# Mutating a nanobody against a CsgD family regulator

The starting design is a nanobody, a single antibody domain, set against a DNA-binding CsgD family transcriptional regulator from Mycobacteriales. The target sequence may cover just one domain of that protein. All the structures and binding effects described here come from computation, with nothing measured in the laboratory.

Target sequence: MTVLPEPTCAFPQPTATPPVSPALDPGLTKREIEVLQRWLTSDSKPVVSAQLRISIGTINTHLTRIRGKYAAIGRPAPTKTSLLARALQDGIIGLDEL

Starting nanobody: QVQLQESGGGLVQAGGSLRLSCAASGSLNDIILMGWYRQAPGKQRELVAAILVGGMIKYANSVKGRFTISRDNAANTVYLQMNSLKPEDTAVYYCNVKIFDVSGKIYDYWGQGTQVTVSS

The predicted pose of the binder on its target:
Amino acid sequence: MTVLPEPTCAFPQPTATPPVSPALDPGLTKREIEVLQRWLTSDSKPVVSAQLRISIGTINTHLTRIRGKYAAIGRPAPTKTSLLARALQDGIIGLDEL
Amino acid sequence: QVQLQESGGGLVQAGGSLRLSCAASGSLNDIILMGWYRQAPGKQRELVAAILVGGMIKYANSVKGRFTISRDNAANTVYLQMNSLKPEDTAVYYCNVKIFDVSGKIYDYWGQGTQVTVSS
Repeated sequence: MTVLPEPTCAFPQPTATPPVSPALDPGLTKREIEVLQRWLTSDSKPVVSAQLRISIGTINTHLTRIRGKYAAIGRPAPTKTSLLARALQDGIIGLDEL
Repeated sequence: QVQLQESGGGLVQAGGSLRLSCAASGSLNDIILMGWYRQAPGKQRELVAAILVGGMIKYANSVKGRFTISRDNAANTVYLQMNSLKPEDTAVYYCNVKIFDVSGKIYDYWGQGTQVTVSS
């Protein structure tokens, strides 16, 4: 059971889907969002590199910066799976894109 | 190498309830989604409810307040409690599981479907 943004007692509301509240904004740039979207829906960094016409090194630099921005606001994303969770929470990736 | 076992469908009167289950087995590391879609005759398959990685839950607007999705993490089983059923809920319901493999590629697994029929 992970952290909740806990308003009151443990389960104060019916358990239907609560609306997704805006979490703290990591402040990603437009380019970081593009890299993140492509990485999360792609098989590999070479594919993302070709699609965005940037080097794999540049992709890695962006991903490191993205992870750093999430960590700085208490929403760490050390794995691809946790990064997907953040992107879904923030509306960067929609369920239909999976 | 993921197998899905669905159960719980059937025929029910309007206003009634059914509970669907979907048990997943096999190579289940890094599950990113477990849930249900449905397809009525002549319509496209549509999302009903899903539990996403990080614990987010999403419902189709047409089922909010009536359906509840839940998961037993130890059993890798997802449940859909369907209350206050309406004839328009009649459809084949498909369990869906999406997984990241070790390379980070998304793999999509679907159950065979279970019929839910709601008579008026």

Residues are numbered sequentially along each chain, so the nanobody's numbers do not follow a standard antibody scheme.

The nanobody meets a largely helical surface with all three of its binding loops, CDR1, CDR2 and CDR3. In CDR1, Ile32 rests on the target's Leu84, while Leu33 joins the framework residue Leu47 against the target's Leu95. In CDR2, Leu52 and Met56 lie on the target's Leu88, and Val53 covers the target's Leu84 and Ala85.

CDR3 sets Phe100 against the target's Lys80, Thr81 and Leu84, and the backbone of its Gly104 forms a hydrogen bond with that same lysine. The nanobody's Lys105 touches the target's Asp43, and its Lys98 and Ile106 both reach the target's Leu98.

Each round makes a mutation in the running best, which at first is this starting design, and compares the variant with it.

Round 1. The mutation is Phe100 to Tyr, in CDR3, where the phenylalanine ring lies against the target's Lys80, Thr81 and Leu84. In the model, the change seems to help. Tyrosine keeps those contacts and adds a hydrogen bond to the backbone of the target's Leu40. It differs from phenylalanine only by a hydroxyl at the tip of the ring, so the likely explanation is that this group reaches a polar partner without disturbing the packing. The variant becomes the running best.

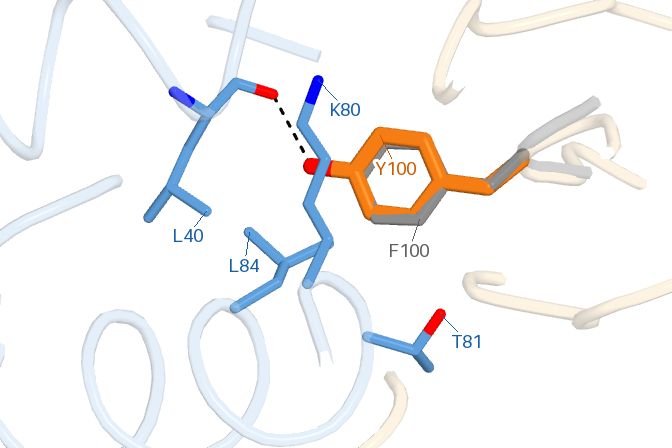
Phe100 to Tyr, with the old side chain in gray, the new one in orange, and the target's Leu40, Lys80, Thr81 and Leu84 in blue. Throughout, dashed lines are the polar contacts of just the one model drawn; the text follows the consensus of the predictions, so the two can differ.

Round 2. Lys58 to Tyr replaces a CDR2 residue that touches the target's Leu95. Introducing it is predicted to leave binding about where it was. The tyrosine also meets Leu95, but the nanobody shifts on the target, and its Leu33 loses contact with that leucine. An aromatic ring is a reasonable partner for leucine, so a gain here may be cancelled by the loss nearby. The running best keeps Lys58.

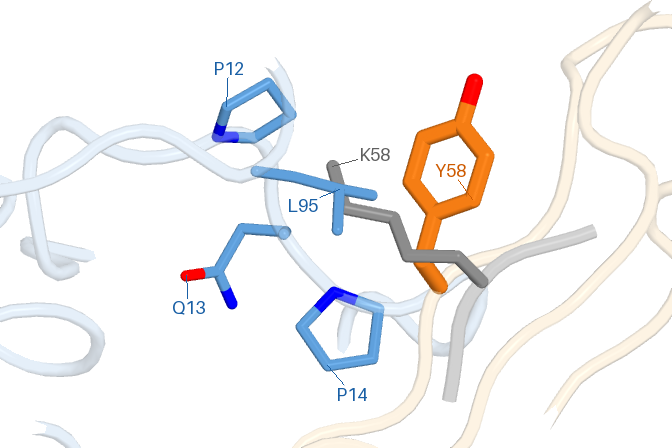
Lys58 to Tyr, shown with the target's Pro12, Gln13, Pro14 and Leu95.

Round 3. Asp30 to Asn alters CDR1, where the aspartate in the running best touches the target's Thr81 and forms a hydrogen bond with it. What this variant does to predicted binding is reduce it. The pose moves, and the asparagine only grazes Thr81, with the hydrogen bond gone. The two side chains are almost the same shape, which suggests that the charged carboxylate holds the threonine better than a neutral amide can. Asp30 stays.

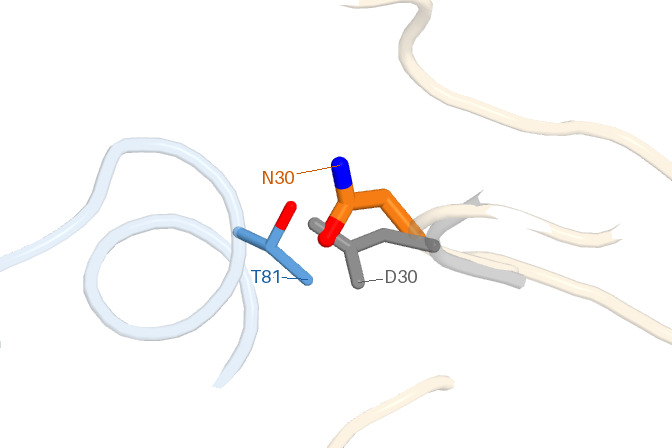
Asp30 to Asn near the target's Thr81, with the old binder laid onto the new pose.

Round 4. Ile106 to Val shortens a CDR3 side chain that rests on the target's Leu98. For this variant, predicted binding deteriorates sharply. The model no longer places the nanobody with confidence, so there are no new contacts to inspect. Valine is just as much a hydrocarbon but has one carbon fewer, and that carbon may be what lets isoleucine reach the leucine. A substitution that looks conservative can still matter at an interface. Ile106 is retained.

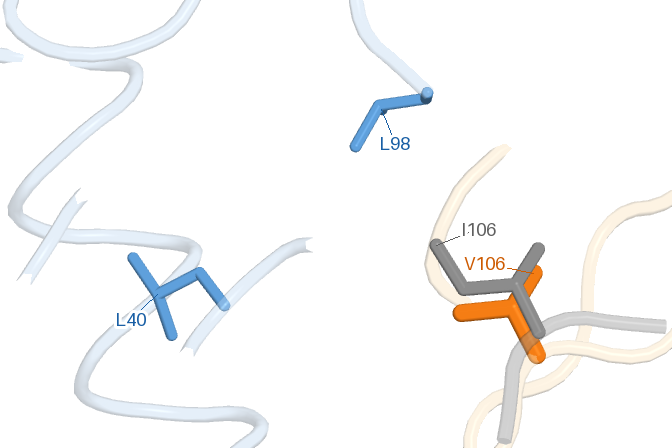
Ile106 to Val beside the target's Leu40 and Leu98, with the variant laid onto the earlier design's pose.

Round 5. Gly104 to Asn puts a side chain on the CDR3 residue whose backbone forms a hydrogen bond with the target's Lys80. The change seems to hurt modelled binding. The hydrogen bond survives, and the asparagine also lies against Lys80, so the contacts alone do not explain the decline. Glycine can adopt backbone angles that are costly for other residues, and the loop may rely on that freedom. The running best keeps Gly104.

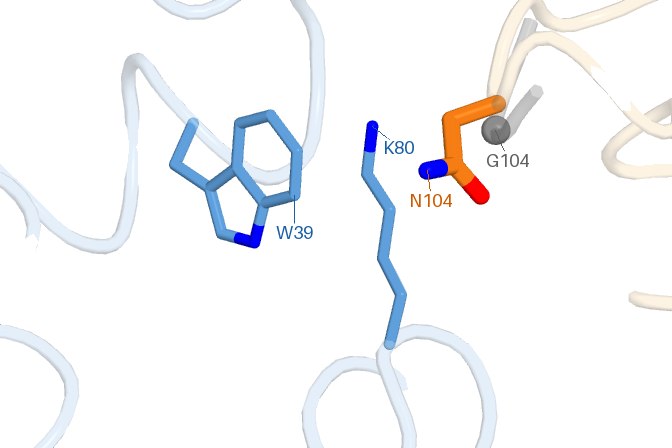
Gly104 to Asn, shown with the target's Trp39 and Lys80.

Round 6. Val53 to Thr changes the CDR2 residue that covers the target's Leu84 and Ala85. Introducing it is expected to lower binding by a large margin. No reliable pose emerges for the variant. Threonine has nearly the shape of valine, with a hydroxyl in place of one methyl, so polarity is the likely problem. Burying a hydroxyl against leucine and alanine would strip away its water and offer little in return. Val53 remains.

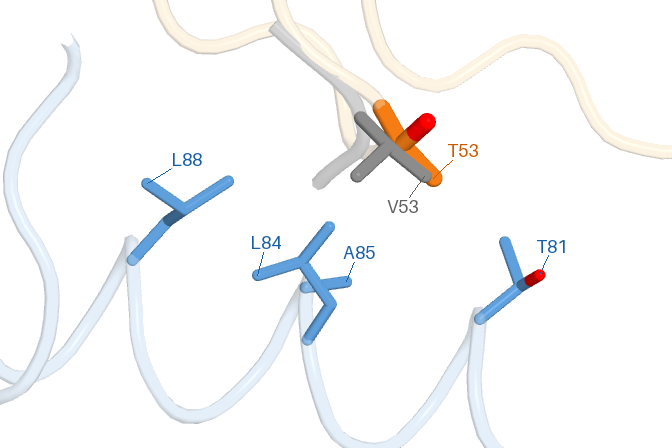
Val53 to Thr among the target's Thr81, Leu84, Ala85 and Leu88, with the variant laid onto the earlier design's pose.

Round 7. Asp108 to Ser falls in CDR3, at a residue with no steady contact with the target. What this variant does to computed binding, relative to the running best, is improve it. The serine makes no lasting contact either, so the interface offers no direct explanation. Removing a negative charge might alter how the loop settles, or the overall electrostatics between the proteins, but both ideas are conjecture. The mutation is carried forward, and the running best now has Tyr100 and Ser108.

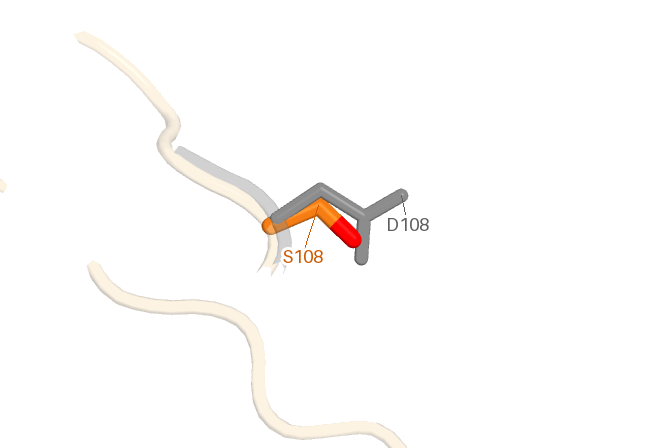
Asp108 to Ser, with the old binder laid onto the new pose and no target residue close enough to draw.

Round 8. Tyr100 to His replaces the CDR3 ring that lies on the target's Lys80, Thr81 and Leu84 and bonds to the backbone of the target's Leu40. For this variant, binding is predicted to deteriorate greatly. Histidine touches the same lysine, threonine and leucine, but the pose shifts, and its hydrogen bond goes to Thr81 instead of Leu40. The smaller, more polar ring probably cannot span the site or cover Leu84 as well. One hydrogen bond does not necessarily stand in for another. Tyr100 stays.

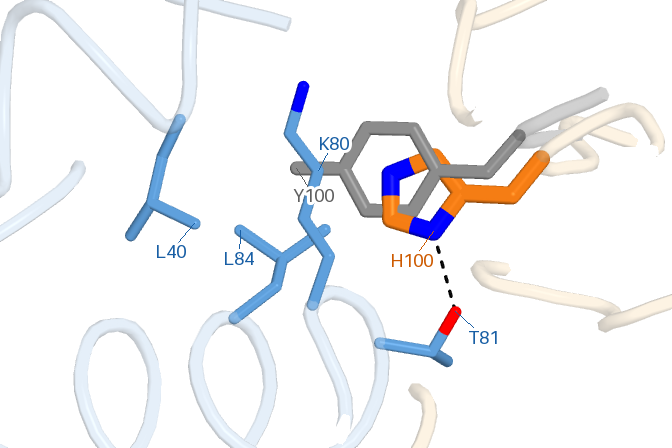
Tyr100 to His, shown with the target's Leu40, Lys80, Thr81 and Leu84.

Round 9. Gly55 to Asn adds a side chain in CDR2, where the glycine has no consistent partner on the target. The change seems to do essentially nothing to predicted binding. Asparagine finds no regular partner either. The position probably has room for a small polar side chain but gives it nothing useful to do. The running best keeps Gly55.

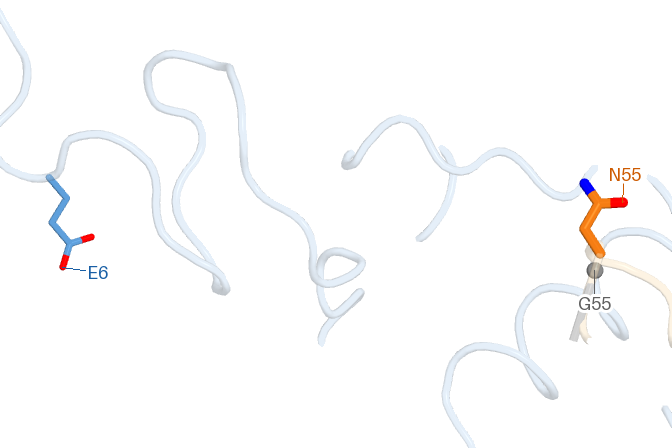
Gly55 to Asn, shown with the target's Glu6.

Round 10. Gly104 to Asp brings a negative charge to the CDR3 position whose backbone bonds to the target's Lys80. Introducing it will, by the model's account, lower binding. The aspartate preserves the backbone bond and lies against Lys80, but over in CDR1 the nanobody's Asp30 loses its hydrogen bond to the target's Thr81. An acid beside a lysine looks attractive on paper, yet both aspartate and asparagine fare worse than glycine. That points to a cost of having a side chain here, perhaps through the shape of the loop. Gly104 is kept.

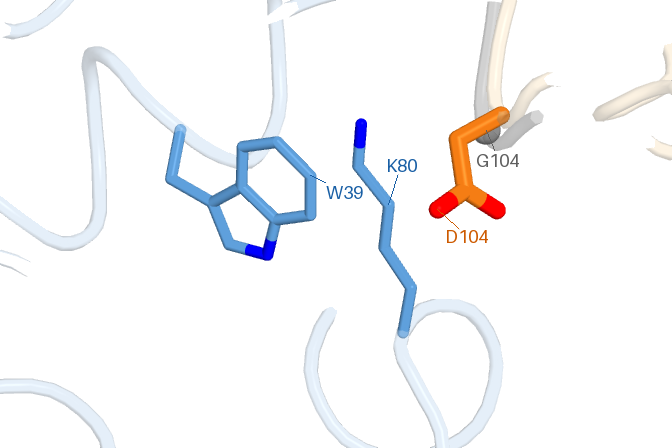
Gly104 to Asp, shown with the target's Trp39 and Lys80.

Round 11. Gly54 to Tyr places a large ring in CDR2, where the glycine backbone forms a hydrogen bond with the target's Gln89. What this variant does to modelled binding is reduce it severely. The tyrosine settles on the target's Ser82 and Ala85, and the nanobody's Met56 gains contact with Ala85 too. However, the bond to Gln89 disappears, the nanobody's Asp30 lets go of the target's Thr81 entirely, and its Val53 leaves the target's Leu84. The ring probably acts as a wedge, making contacts of its own while displacing more valuable ones. Gly54 remains.

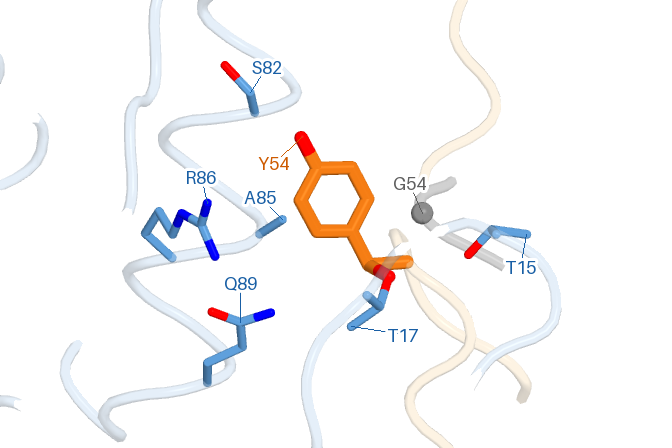
Gly54 to Tyr, with nearby target residues including Ser82, Ala85, Arg86 and Gln89.

Round 12. Ile99 to Leu changes the branching of a CDR3 side chain that has no lasting contact with the target. For this variant, predicted binding persists more or less unchanged. Leucine likewise stays out of the interface. With the same size and hydrophobic character, it presumably fills the same role within the nanobody. The running best keeps Ile99.

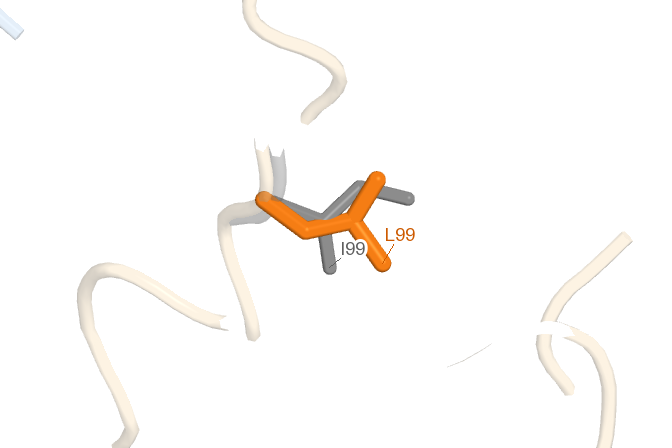
Ile99 to Leu, with no target residue close enough to draw.

Round 13. Leu33 to Ile alters the CDR1 residue that leans on the target's Leu95. In the model, the change seems to make little difference. The pose adjusts, and isoleucine touches the target's Leu98 as well as Leu95. Either hydrocarbon side chain appears to suit these leucines, and the wider reach brings no clear advantage. Leu33 stays.

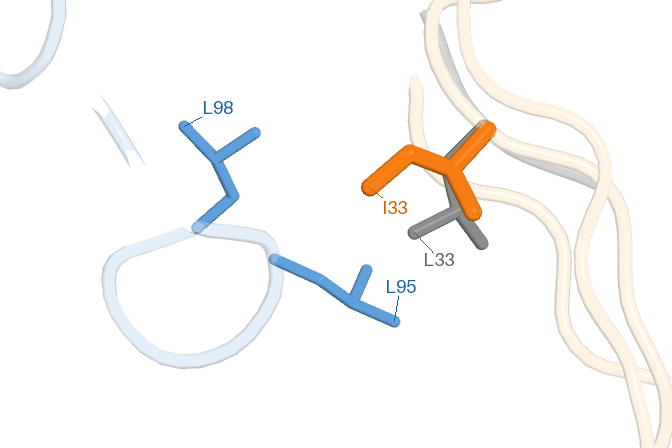
Leu33 to Ile, shown with the target's Leu95 and Leu98.

Round 14. Leu33 to Gln puts a polar amide at that same CDR1 position, in place of the leucine that meets the target's Leu95. Introducing it is predicted to lower binding substantially. The model cannot settle on a trustworthy arrangement of the complex. Taken with the isoleucine variant, this suggests that the position tolerates a different shape but needs to stay hydrophobic, since a leucine side chain offers an amide no hydrogen-bond partner. Leu33 is retained.

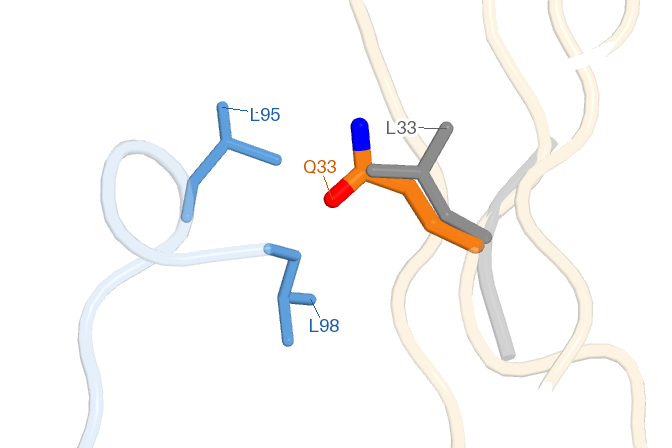
Leu33 to Gln beside the target's Leu95 and Leu98, with the variant laid onto the earlier design's pose.

Round 15. Tyr100 to Phe restores the original CDR3 residue, now with Ser108 present. The tyrosine it replaces bonds to the backbone of the target's Leu40 and rests on the target's Lys80, Thr81 and Leu84. What this variant does to expected binding is reduce it. Phenylalanine keeps the packing and loses the hydrogen bond. This mirrors round 1 and strengthens the inference that the hydroxyl itself is useful, with either Asp or Ser at position 108. Tyr100 stays.

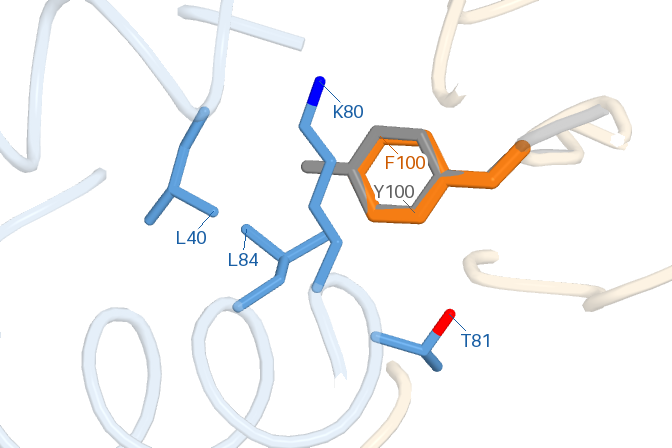
Tyr100 to Phe, shown with the target's Leu40, Lys80, Thr81 and Leu84.

Round 16. Val53 to Arg puts a long, positively charged side chain in CDR2, where valine sits on the target's Leu84 and Ala85. For this variant, computed binding deteriorates steeply. The nanobody's placement becomes too uncertain to read contacts from. Arginine may simply be too large, but threonine fares badly at nearly the size of valine, so the common explanation is probably that this patch disfavors polar groups. The running best keeps Val53.

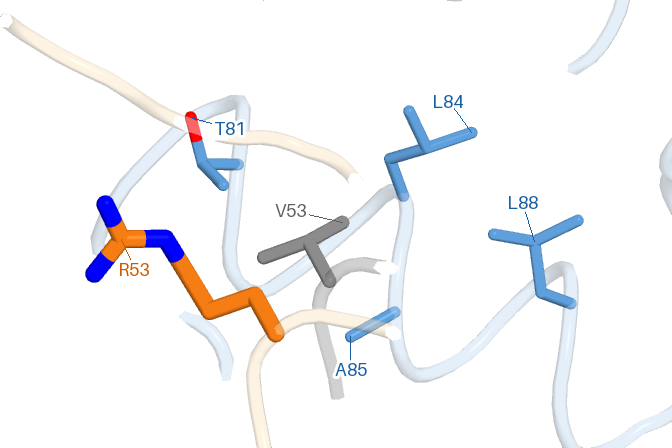
Val53 to Arg, shown with the target's Thr81, Leu84, Ala85 and Leu88.

Round 17. Tyr100 to Arg exchanges the CDR3 ring for a flexible, charged chain. The tyrosine covers the target's Lys80, Thr81 and Leu84 and reaches the backbone of the target's Leu40. The change seems to hurt predicted binding badly, and no dependable pose is found. Arginine can donate hydrogen bonds, but it lacks the aromatic ring and would bring a positive charge close to Lys80. Across the variants at this position, a six-membered ring appears to supply the basic fit, with the hydroxyl adding to it. Tyr100 remains.

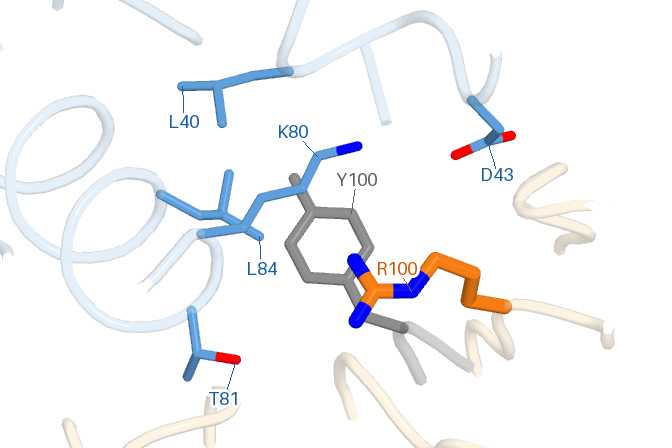
Tyr100 to Arg, shown with the target's Leu40, Asp43, Lys80, Thr81 and Leu84.

Round 18. Ile32 to Thr changes the CDR1 residue that rests on the target's Leu84. Introducing it is expected to lower binding dramatically. The model gives no convincing placement for this variant. Threonine is both smaller and more polar than isoleucine, and this mutation cannot separate the two effects. Either could weaken the hydrophobic cover that the nanobody's Ile32, Val53 and Tyr100 form over Leu84. Ile32 is kept.

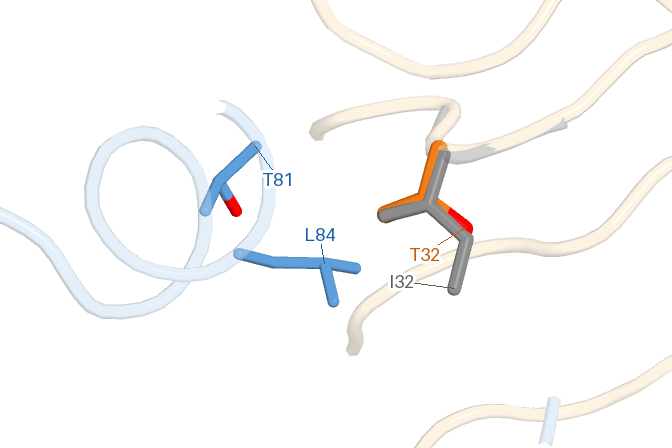
Ile32 to Thr beside the target's Thr81 and Leu84, with the variant laid onto the earlier design's pose.

Round 19. Lys105 to Pro replaces the CDR3 residue that touches the target's Asp43. What this variant does to predicted binding is reduce it greatly. Proline still touches Asp43, so the contacts alone do not account for the drop. The mutation removes a positive charge beside an acid, and it also restricts the backbone between the nanobody's Gly104 and Ile106, both sensitive positions. Either effect could be responsible. Lys105 stays.

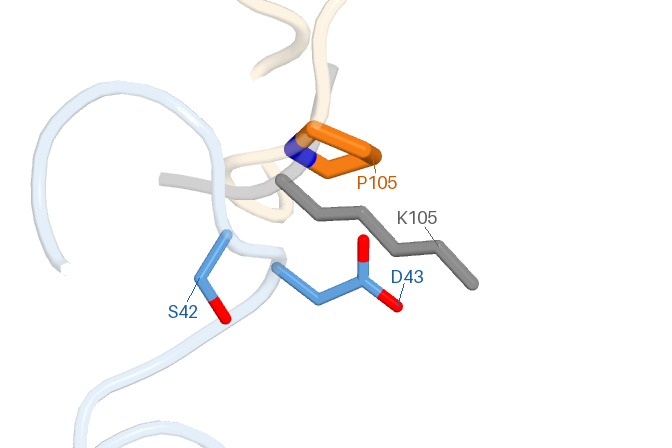
Lys105 to Pro, shown with the target's Ser42 and Asp43.

The best design overall is the one from round 7, which carries Phe100 to Tyr and Asp108 to Ser. It is predicted to bind far better than the starting design, and its interface is modelled with confidence.

Final nanobody: QVQLQESGGGLVQAGGSLRLSCAASGSLNDIILMGWYRQAPGKQRELVAAILVGGMIKYANSVKGRFTISRDNAANTVYLQMNSLKPEDTAVYYCNVKIYDVSGKIYSYWGQGTQVTVSS

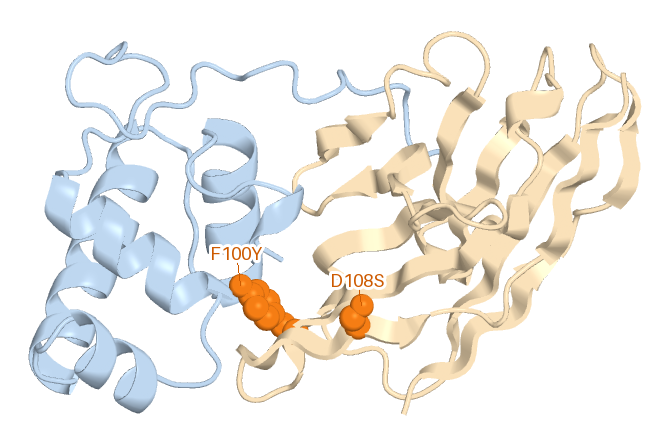
The whole final complex, with the target in pale blue, the binder in pale orange, and the side chains that differ from the start as orange spheres.

Against this target, the predictions favor hydrophobic side chains over the surface formed by its Leu84, Ala85, Leu88, Leu95 and Leu98. The nanobody's Ile32 and Val53 cover the Leu84 end, Leu or Ile at its position 33 meets Leu95, and its Ile106 reaches Leu98. Polar replacements at 32, 33 and 53, or the shorter valine at 106, carry large predicted costs. The nanobody's Leu47, Leu52 and Lys98 also touch this surface, though their preferences are untested.

Around that surface, the predictions favor particular polar contacts. Tyrosine is the best residue tried at nanobody position 100, with its ring on the target's Lys80, Thr81 and Leu84 and a hydrogen bond to the backbone of the target's Leu40. Aspartate is preferred to asparagine at position 30, facing the target's Thr81, and lysine to proline at 105, facing the target's Asp43. Glycine is favored at 54 and 104, where the nanobody's backbone bonds to the target's Gln89 and Lys80 respectively. Serine is preferred to aspartate at 108 for reasons the contacts do not reveal, while 55, 58 and 99 each tolerate the substitution tried.

The changes to avoid, by these predictions, are polar groups against the target's leucines, a smaller or charged replacement for the nanobody's Tyr100, proline at its position 105, and added bulk at its Gly54 or Gly104, even when that bulk makes new contacts.